Mutational analysis of a nanobody designed against a bacterial DUF2185 domain-containing protein

The target is a bacterial DUF2185 domain-containing protein, modelled with the sequence: MKIIEENKNKSAITTKYVVNNNSIIVSVFYDEDGDWQFFGKEEVSEEDAIVVSIQEMIDIDKSLVNLPDLKEGESAYRKNKESIWLIRK

Starting nanobody (VHH), numbered sequentially along the chain, as is the target: EVQLVESGGGLVQAGGSLRLFCAASGFTFSNASMAWLRQAPGKRREWVALIFGSGKPLYAKSVKDRFTISRDNAKNTVSLQMNSLKPEDTAIYFCAKPKGVFRLGYDSWGQGTQVTVSS

Co-folded model of the target and the binder:
């Protein structure tokens, strides 16, 4: 699944650091059930979780349109916003 | 062995309410995150709600303010109170145990319970 082809109203999980503090997204999960999670560099606890739509996530970081095609259960990582995405199994 | 058994499904008119229950066994329940998923006919299974071990809930935007997830660690149960039901909520609802506390992916889910919302 490419994120640009996903239902824009679908709910996804991210963190308060990404939403409120402009943390750069460095980890993206497309899980076995086709749901998305987006994380910055910060260590994350339960209190940090926030729900957003796919559209809201793209609006926060337009570089997400460059994500590779992810199969269910795959994840993508990058070091910074200028780095390419690397797929991890 | 992890076992999750859903109950409480049924037929309800639009605008009505229903409460689902999940009985859990085979793991340390109080520390685990628990989730409700649903699968409508011809659609992929989708996440509905999650409750952390701490009791903090998260909701998909489509159900926020209408559904309430809760847990009872003394009884090893998770429940989903569903209010203001819409025909779009028609699905098989599954109780699921995430693989991790925060990062989703599920290692167990139950047989499911049918919820049908008539217009």
């Amino acid at each position: 699944m490419k994120i640009i082809e996903e239902n824009k109203n679908k709910s996804a999980i991210t963190t308060k650091y990404v939403v409120n503090n402009n943390s750069i997204i460095v980890s993206v999960f497309y899980d076995e059930d086709g749901d998305w999670q987006f994380f910055g560099k910060e260590e994350v606890s339960e209190e940090d979780a926030i729900v957003v739509s796919i559209q809201e996530m793209i609006d926060i970081d337009k570089s997400l349109v460059n994500l590779p095609d992810l199969k269910e259960g795959e994840s993508a990582y990058r070091k910074n916003k200028e780095s390419i995405w690397l797929i991890r199994k | 062995e992890v076992q999750l058994v859903e109950s409480g499904g049924g037929l309800v008119q639009a605008g009505g309410s229903l409460r689902l229950f999940c009985a859990a066994s085979g793991f340390t329940f109080s520390n685990a995150s628990m989730a409700w998923l649903r699968q409508a006919p011809g659609k992929r299974r989708e996440w509905v709600a999650l409750i952390f071990g701490s009791g903090k809930p998260l909701y998909a935007k489509s159900v926020k303010d209408r559904f309430t997830i809760s847990r009872d660690n003394a009884k090893n149960t998770v429940s989903l109170q569903m209010n203001s039901l819409k025909p779009e909520d028609t699905a098989i609802y599954f109780c699921a145990k995430p693989k991790g506390v925060f990062r989703l992916g599920y290692d167990s889910w139950g047989q499911g319970t049918q919820v049908t919302v008539s217009s």

All structures are predicted, and each outcome comes from comparing computed interfaces rather than from measurement.

Trial 1. The CDR2 mutations G53I and S54K give a predicted binder about as good as the starting design, which remains the template. The hydrogen bond from S54 to target E46 gives way to bonds from the backbones of I53 and K54, while binder V101 stops packing against that glutamate. Backbone bonds need no particular side chain, and the gains and losses around target E46 may simply cancel.

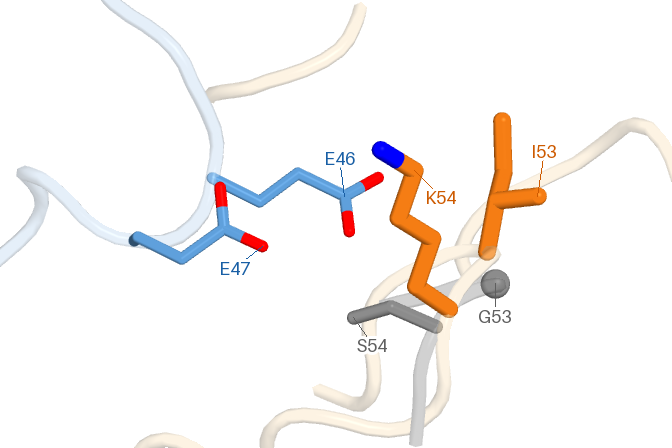
G53I and S54K near target E46 and E47, with old side chains in gray, new ones in orange and target residues in blue. The close-ups each come from a single predicted structure, whose polar contacts are dashed; the text goes by what most predictions agree on, which may be fewer bonds.

Trial 2. Combining K56F in CDR2 with F102W in CDR3 yields a poorer predicted binder. K56 hydrogen-bonds to the backbone of target E46, E47 and A49, whereas phenylalanine has no side-chain donor and only rests against E47. W102 adds target I13 and S45 to the existing contacts with F39, V44 and A49, but binder R103 leaves target F29 and framework R45 loses its salt bridge to target D33. Either the missing hydrogen bonds or the larger ring could be responsible.

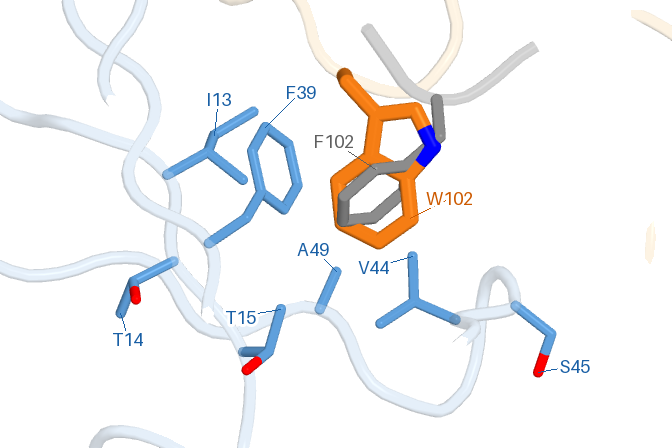
F102W among target I13, F39, V44, S45 and A49.

Trial 3. With G53P, K56R and F102L, the design is a better predicted binder and becomes the template. P53, like glycine, only grazes target E46. R56 remains a cationic donor, bonding to the backbone of target E46 and A49 and lying against E47. L102 keeps only target V44 of the three residues that phenylalanine covers. The contacts do not explain the gain, and no single mutation can be credited.

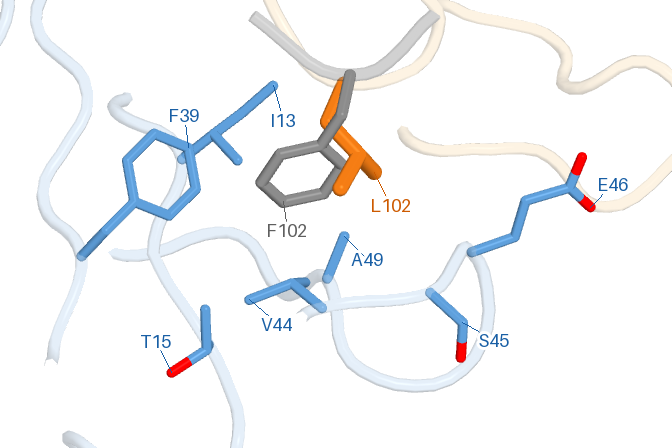
F102L beside target F39, V44 and A49.

Trial 4. P53R and G105N produce a better predicted binder, and both are carried forward. R53 stays at the margin of target E46, but in CDR3, N105 packs against target D31, which glycine hardly reaches. Binder L102 now also meets target F39 and A49, and R45 packs against target D33, although W47 loses target S11. The asparagine may help seat CDR3, but its effect is not separated from that of R53.

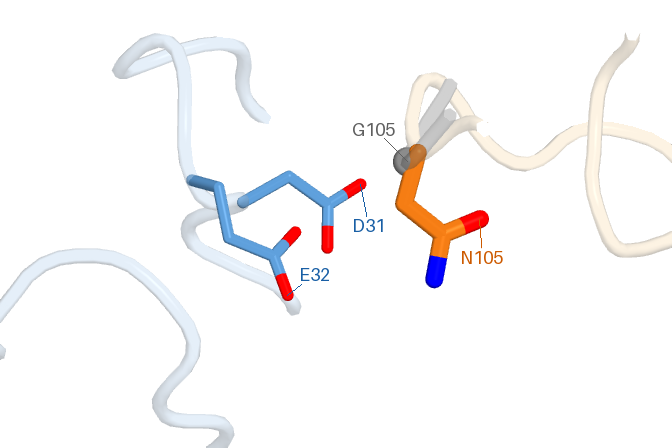
G105N next to target D31 and E32.

Trial 5. R56K and N105G restore two starting residues, and the result is a poorer predicted binder. K56 adds a hydrogen bond to the backbone of target E47. G105, however, gives up the packing against target D31, and binder R103 loses its salt bridge to that aspartate and its hydrogen bond to target Q37. Because these losses fall in CDR3, removal of the asparagine seems the likelier cause.

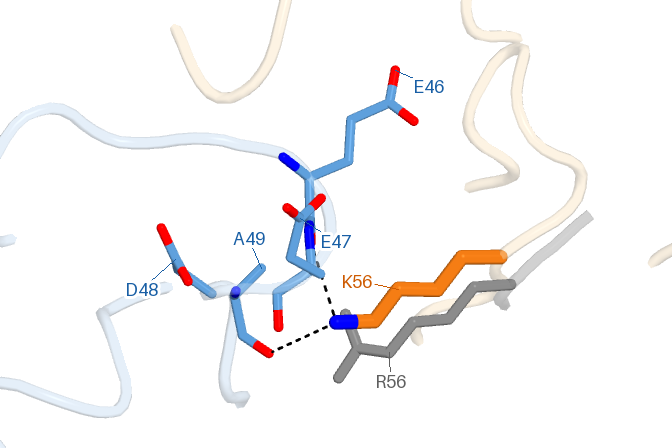
R56K alongside target E46, E47, D48 and A49.

Trial 6. Placing two aromatic rings in CDR3, L102F and R103F, makes the design a poorer predicted binder. R103 packs against target F29 and F39 while pairing with D31 and hydrogen-bonding to Q37, a mixed surface suited to arginine's long chain and charged tip. F103 merely brushes target I13 and Q37, and F102 loses target A49. The backbone of binder L104 also loses its hydrogen bonds to target D31 and Q37, suggesting that the disturbance spreads along the loop.

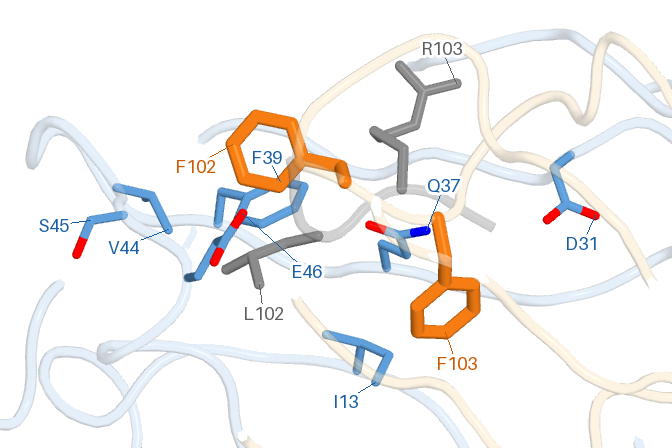
L102F and R103F with target I13, D31, Q37, F39 and V44.

Trial 7. The variant carrying L58Y in CDR2 and R103K is a far poorer predicted binder. It cannot be placed reliably on the target, so its contacts are unknown. In the template, L58 lies against the nonpolar target strand residues A49 and V51, where tyrosine may be too large. Lysine keeps the charge of R103 but lacks its flat guanidinium group, which can donate hydrogen bonds in several directions.

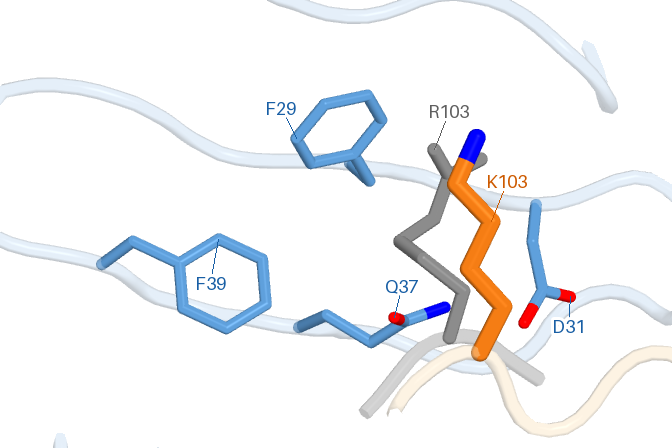
R103K near target F29, D31, Q37 and F39.

Trial 8. When R56G is paired with L58Y, the design is a much poorer predicted binder, with no dependable binding geometry. Glycine removes the side chain that bonds to the backbone of target E46 and A49, and it may also loosen CDR2. The recurrence of L58Y casts suspicion on the tyrosine, although its partner mutation could be damaging in each case.

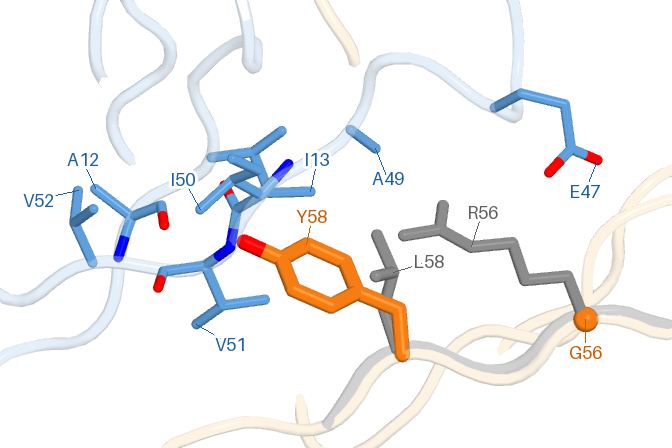
R56G and L58Y, superimposed on the template's pose, near target I13, E47, A49 and V51.

Trial 9. V101H and L102Y, adjacent in CDR3, result in a poorer predicted binder. V101 skims target S45 and E46, whereas H101 has no persistent partner. Y102 retains target F39 and V44, adds S45 and hydrogen-bonds to the V44 backbone, but loses A49. Framework R45 and K61 no longer pack against target D33 and V51, respectively. New salt bridges, from binder R53 to target E46 and binder K99 to target E32, apparently do not compensate.

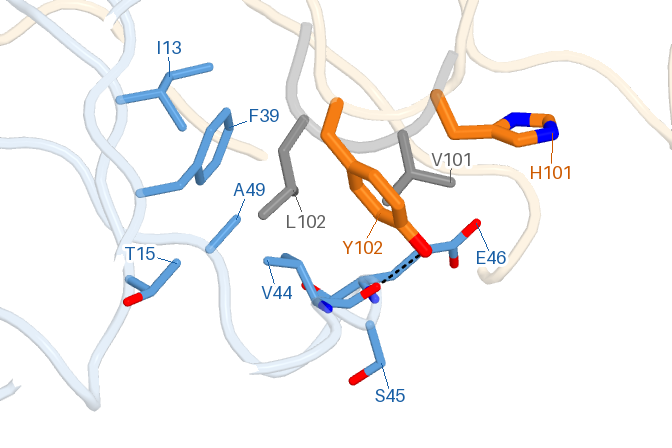
V101H and L102Y beside target F39, V44, S45, E46 and A49.

Trial 10. The triple mutant F52I, L58Y and L102I is a far poorer predicted binder, and its position on the target is unresolved. F52I removes a CDR2 ring that covers target E46 and A49. L102I moves a branch closer to the backbone, which could alter the fit against target F39, V44 and A49. L58Y is again present, so neither isoleucine can be judged by itself.

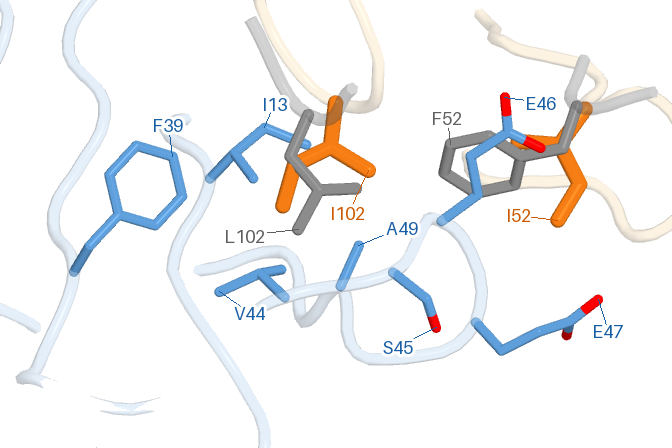
F52I and L102I with target F39, V44, E46 and A49.

Trial 11. Together, R56W, V101Y and R103D make a much poorer predicted binder for which no reliable complex emerges. Tryptophan replaces the cationic donor to the backbone of target E46 and A49, and tyrosine adds bulk at a marginal contact. Aspartate puts a negative charge where R103 pairs with target D31. Losing two positive charges and adding a negative one plausibly suits this acidic surface badly.

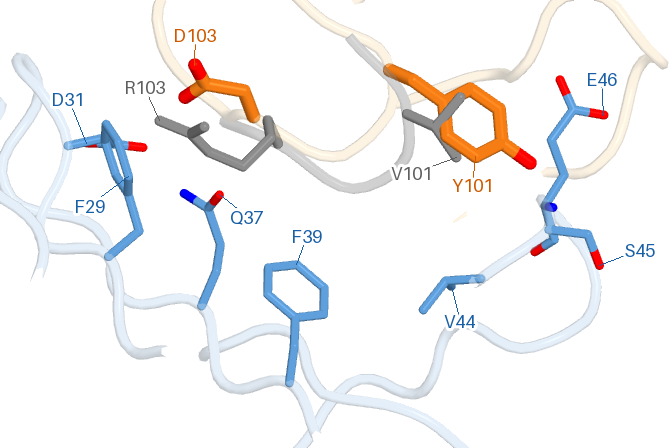
V101Y and R103D near target F29, D31, Q37, F39 and E46.

Trial 12. L102Q and L104K exchange two CDR3 leucines for polar residues, leaving a far poorer predicted binder with no trustworthy pose. In the template, L102 covers target F39, V44 and A49, while L104 packs against target I13, D35 and Q37 and bonds through its backbone to D31 and Q37. Burying an amide or a charge at these sites probably costs more in lost hydration than it returns.

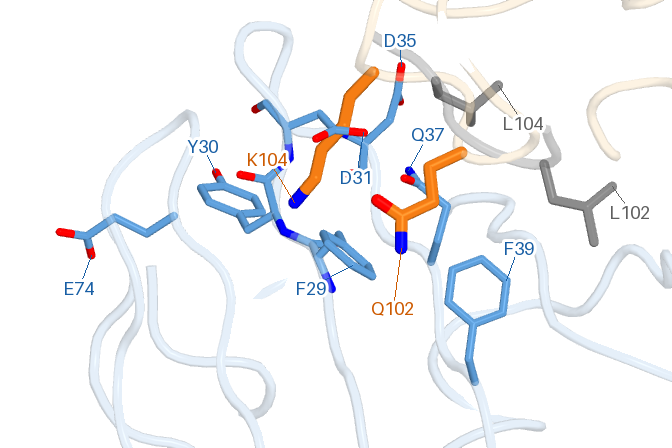
L102Q and L104K, superimposed on the template's pose, near target F29, D31, D35, Q37 and F39.

Trial 13. With R103L and Y106F, the nanobody is a much poorer predicted binder. L103 touches target I13 and makes a backbone hydrogen bond to Q37, but lacks arginine's packing against target F29 and F39 and its salt bridge to D31. Binder L102 trades target V44 for F29, and F52 loses target A49. Binder residue 106 scarcely meets target D33 with either ring, which points to R103L as the more probable cause.

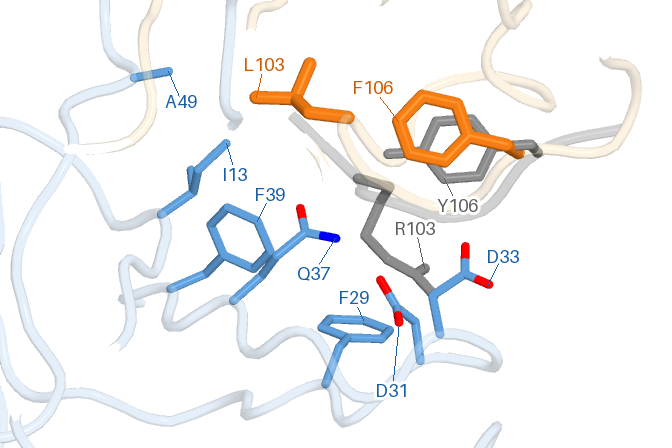
R103L and Y106F among target I13, F29, D31, D33, Q37 and F39.

Trial 14. R56K combined with the CDR3 mutation P98L gives a better predicted binder, which is adopted as the template. K56 bonds to the backbone of target E47 as well as E46 and A49. Neither residue at binder position 98 makes a lasting target contact, yet K99 gains a salt bridge to target E32, framework R44 bonds to the backbone of target D33, and W47 packs against target D35. R103 loses its bond to target Q37. Removing proline may let CDR3 settle differently, but the two mutations are not tested separately.

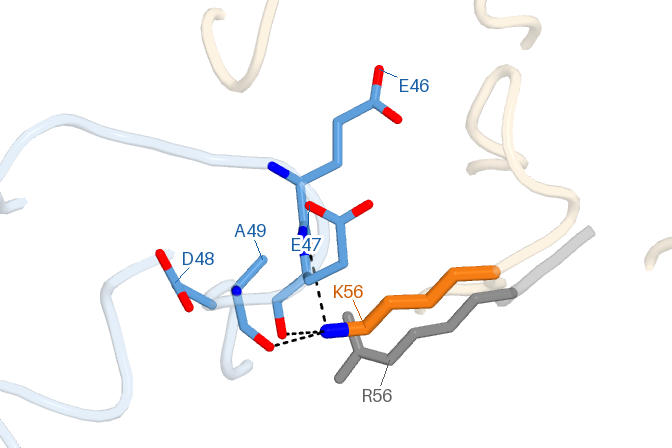
R56K facing target E46, E47, D48 and A49.

Trial 15. On the new template, L102F and L104R yield a far poorer predicted binder. F102 keeps all of leucine's partners and adds target S45. R104 forms a salt bridge with target D35 and a backbone bond to Q37, but loses both packing and backbone bonding to target D31. Binder K99 and N105 disengage from target E32, as does R44 from the target D33 backbone. The added charge pair appears not to offset the loosened hold on this acidic segment.

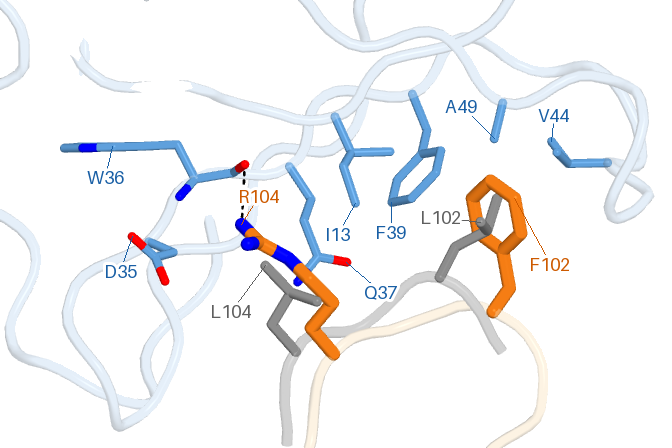
L102F and L104R with target I13, D35, Q37, F39 and V44.

Trial 16. R53K with R103L is a much poorer predicted binder. Binder position 53 remains peripheral to target E46, while L103 gives up target F29 for packing against I13 and a backbone bond to Q37, as in trial 13. Also lost are the links from binder R44, K99 and L104 to target D33, E32 and D31 (a backbone bond, a salt bridge and a backbone bond, respectively). Similar outcomes with two different conservative partners implicate R103L.

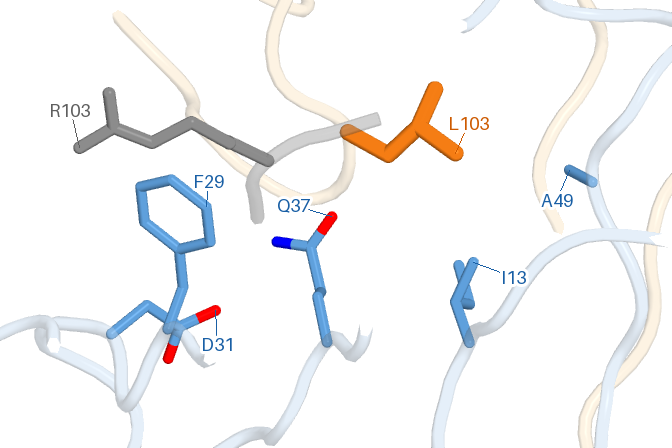
R103L beside target I13, F29, D31 and Q37.

Trial 17. Enlarging two side chains through F52W and V101L produces a poorer predicted binder. L101 packs against target E46 more fully than valine does. W52 also contacts that glutamate but loses target A49, and binder K56 no longer bonds to the A49 backbone. The extra bulk may hold CDR2 away from the start of this target strand.

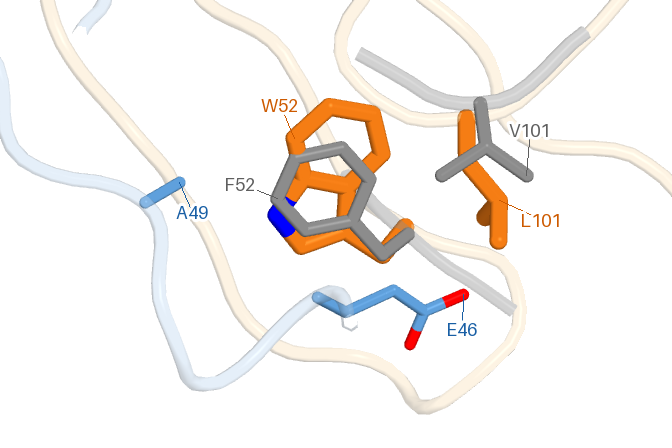
F52W and V101L around target E46 and A49.

Trial 18. L102F and R103K make the design a far poorer predicted binder. Direct contacts change little: F102 adds target S45, and K103 still lies against target F29. Nearby, however, binder L104 loses its backbone bond to target D31 and its packing against D35, and K99 loses its salt bridge to target E32. Preserving hydrophobicity and charge seems insufficient to preserve the fit of the loop.

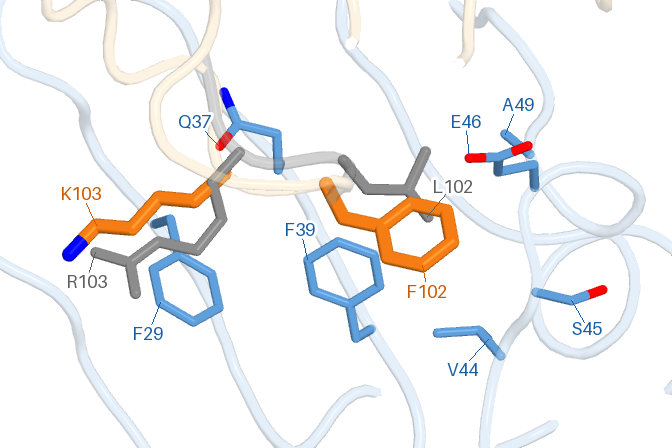
L102F and R103K among target F29, F39, V44, S45 and A49.

Trial 19. Y59L in CDR2, together with R103H, gives a much poorer predicted binder. Binder residue 59 has only a glancing contact with target V51 in either form. H103 packs against target F29 and F39, but is shorter than arginine and mostly uncharged. Binder K99 and N105 lose target E32, and L104 loses its backbone bond to target D31, again suggesting that R103 supports its neighbours.

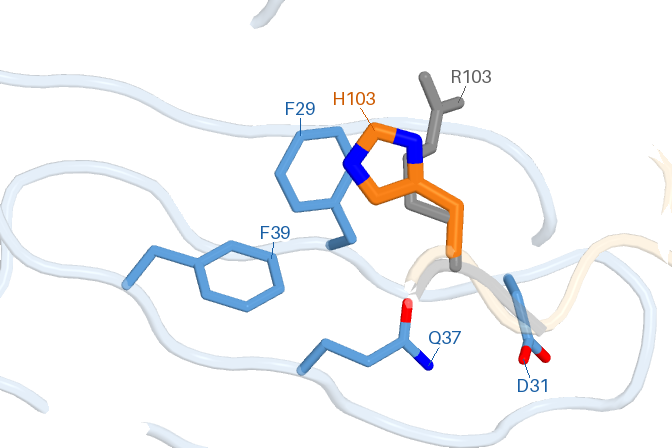
R103H near target F29, D31, Q37 and F39.

The best design is the template from trial 14. It differs from the starting nanobody by G53R, P98L, F102L and G105N, with position 56 back at lysine. It is a far better predicted binder than the start, and its interface is modelled with confidence.

Final sequence: EVQLVESGGGLVQAGGSLRLFCAASGFTFSNASMAWLRQAPGKRREWVALIFRSGKPLYAKSVKDRFTISRDNAKNTVSLQMNSLKPEDTAIYFCAKLKGVLRLNYDSWGQGTQVTVSS

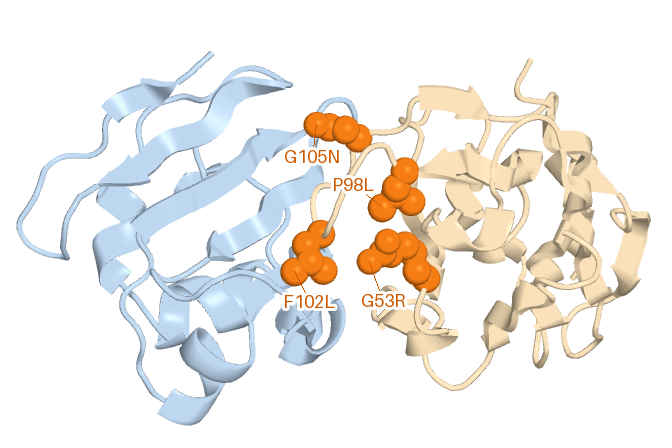
The final complex, with the target in pale blue, the binder in pale orange and side chains that differ from the start as orange spheres.

Against this target, the predictions favor a CDR3 that combines moderately sized nonpolar side chains with polar partners for acidic residues. Leucine at 102 suits the patch formed by target F39, V44 and A49. Leucine at 104 lies against target I13, D35 and Q37, with its backbone bonded to D31. Between them, arginine is preferred at 103, over target F29, and every variant replacing it fares worse, even with lysine. N105 against target D31 and E32, K99 paired with target E32, and leucine at the non-contacting position 98 complete the favored loop.

In CDR2, the predictions favor phenylalanine at 52 over target E46 and A49, lysine or arginine at 56 to bond with the nearby target backbone, and leucine at 58 against target I13, A49 and V51. Position 53 appears tolerant. The framework, left unmutated, supplies salt bridges from R44, R45 and K61 to target E72, D33 and E56, respectively, and packs W47 against target D35 and V51.

The predictions disfavor tyrosine at 58, uncharged residues at 56, aromatic or polar residues at 102, and positive charge at 104 despite the acidic surroundings. They also disfavor new contacts that come at the expense of those with target D31, E32 and D33. Because every trial combines mutations, these preferences are inferred from patterns across variants.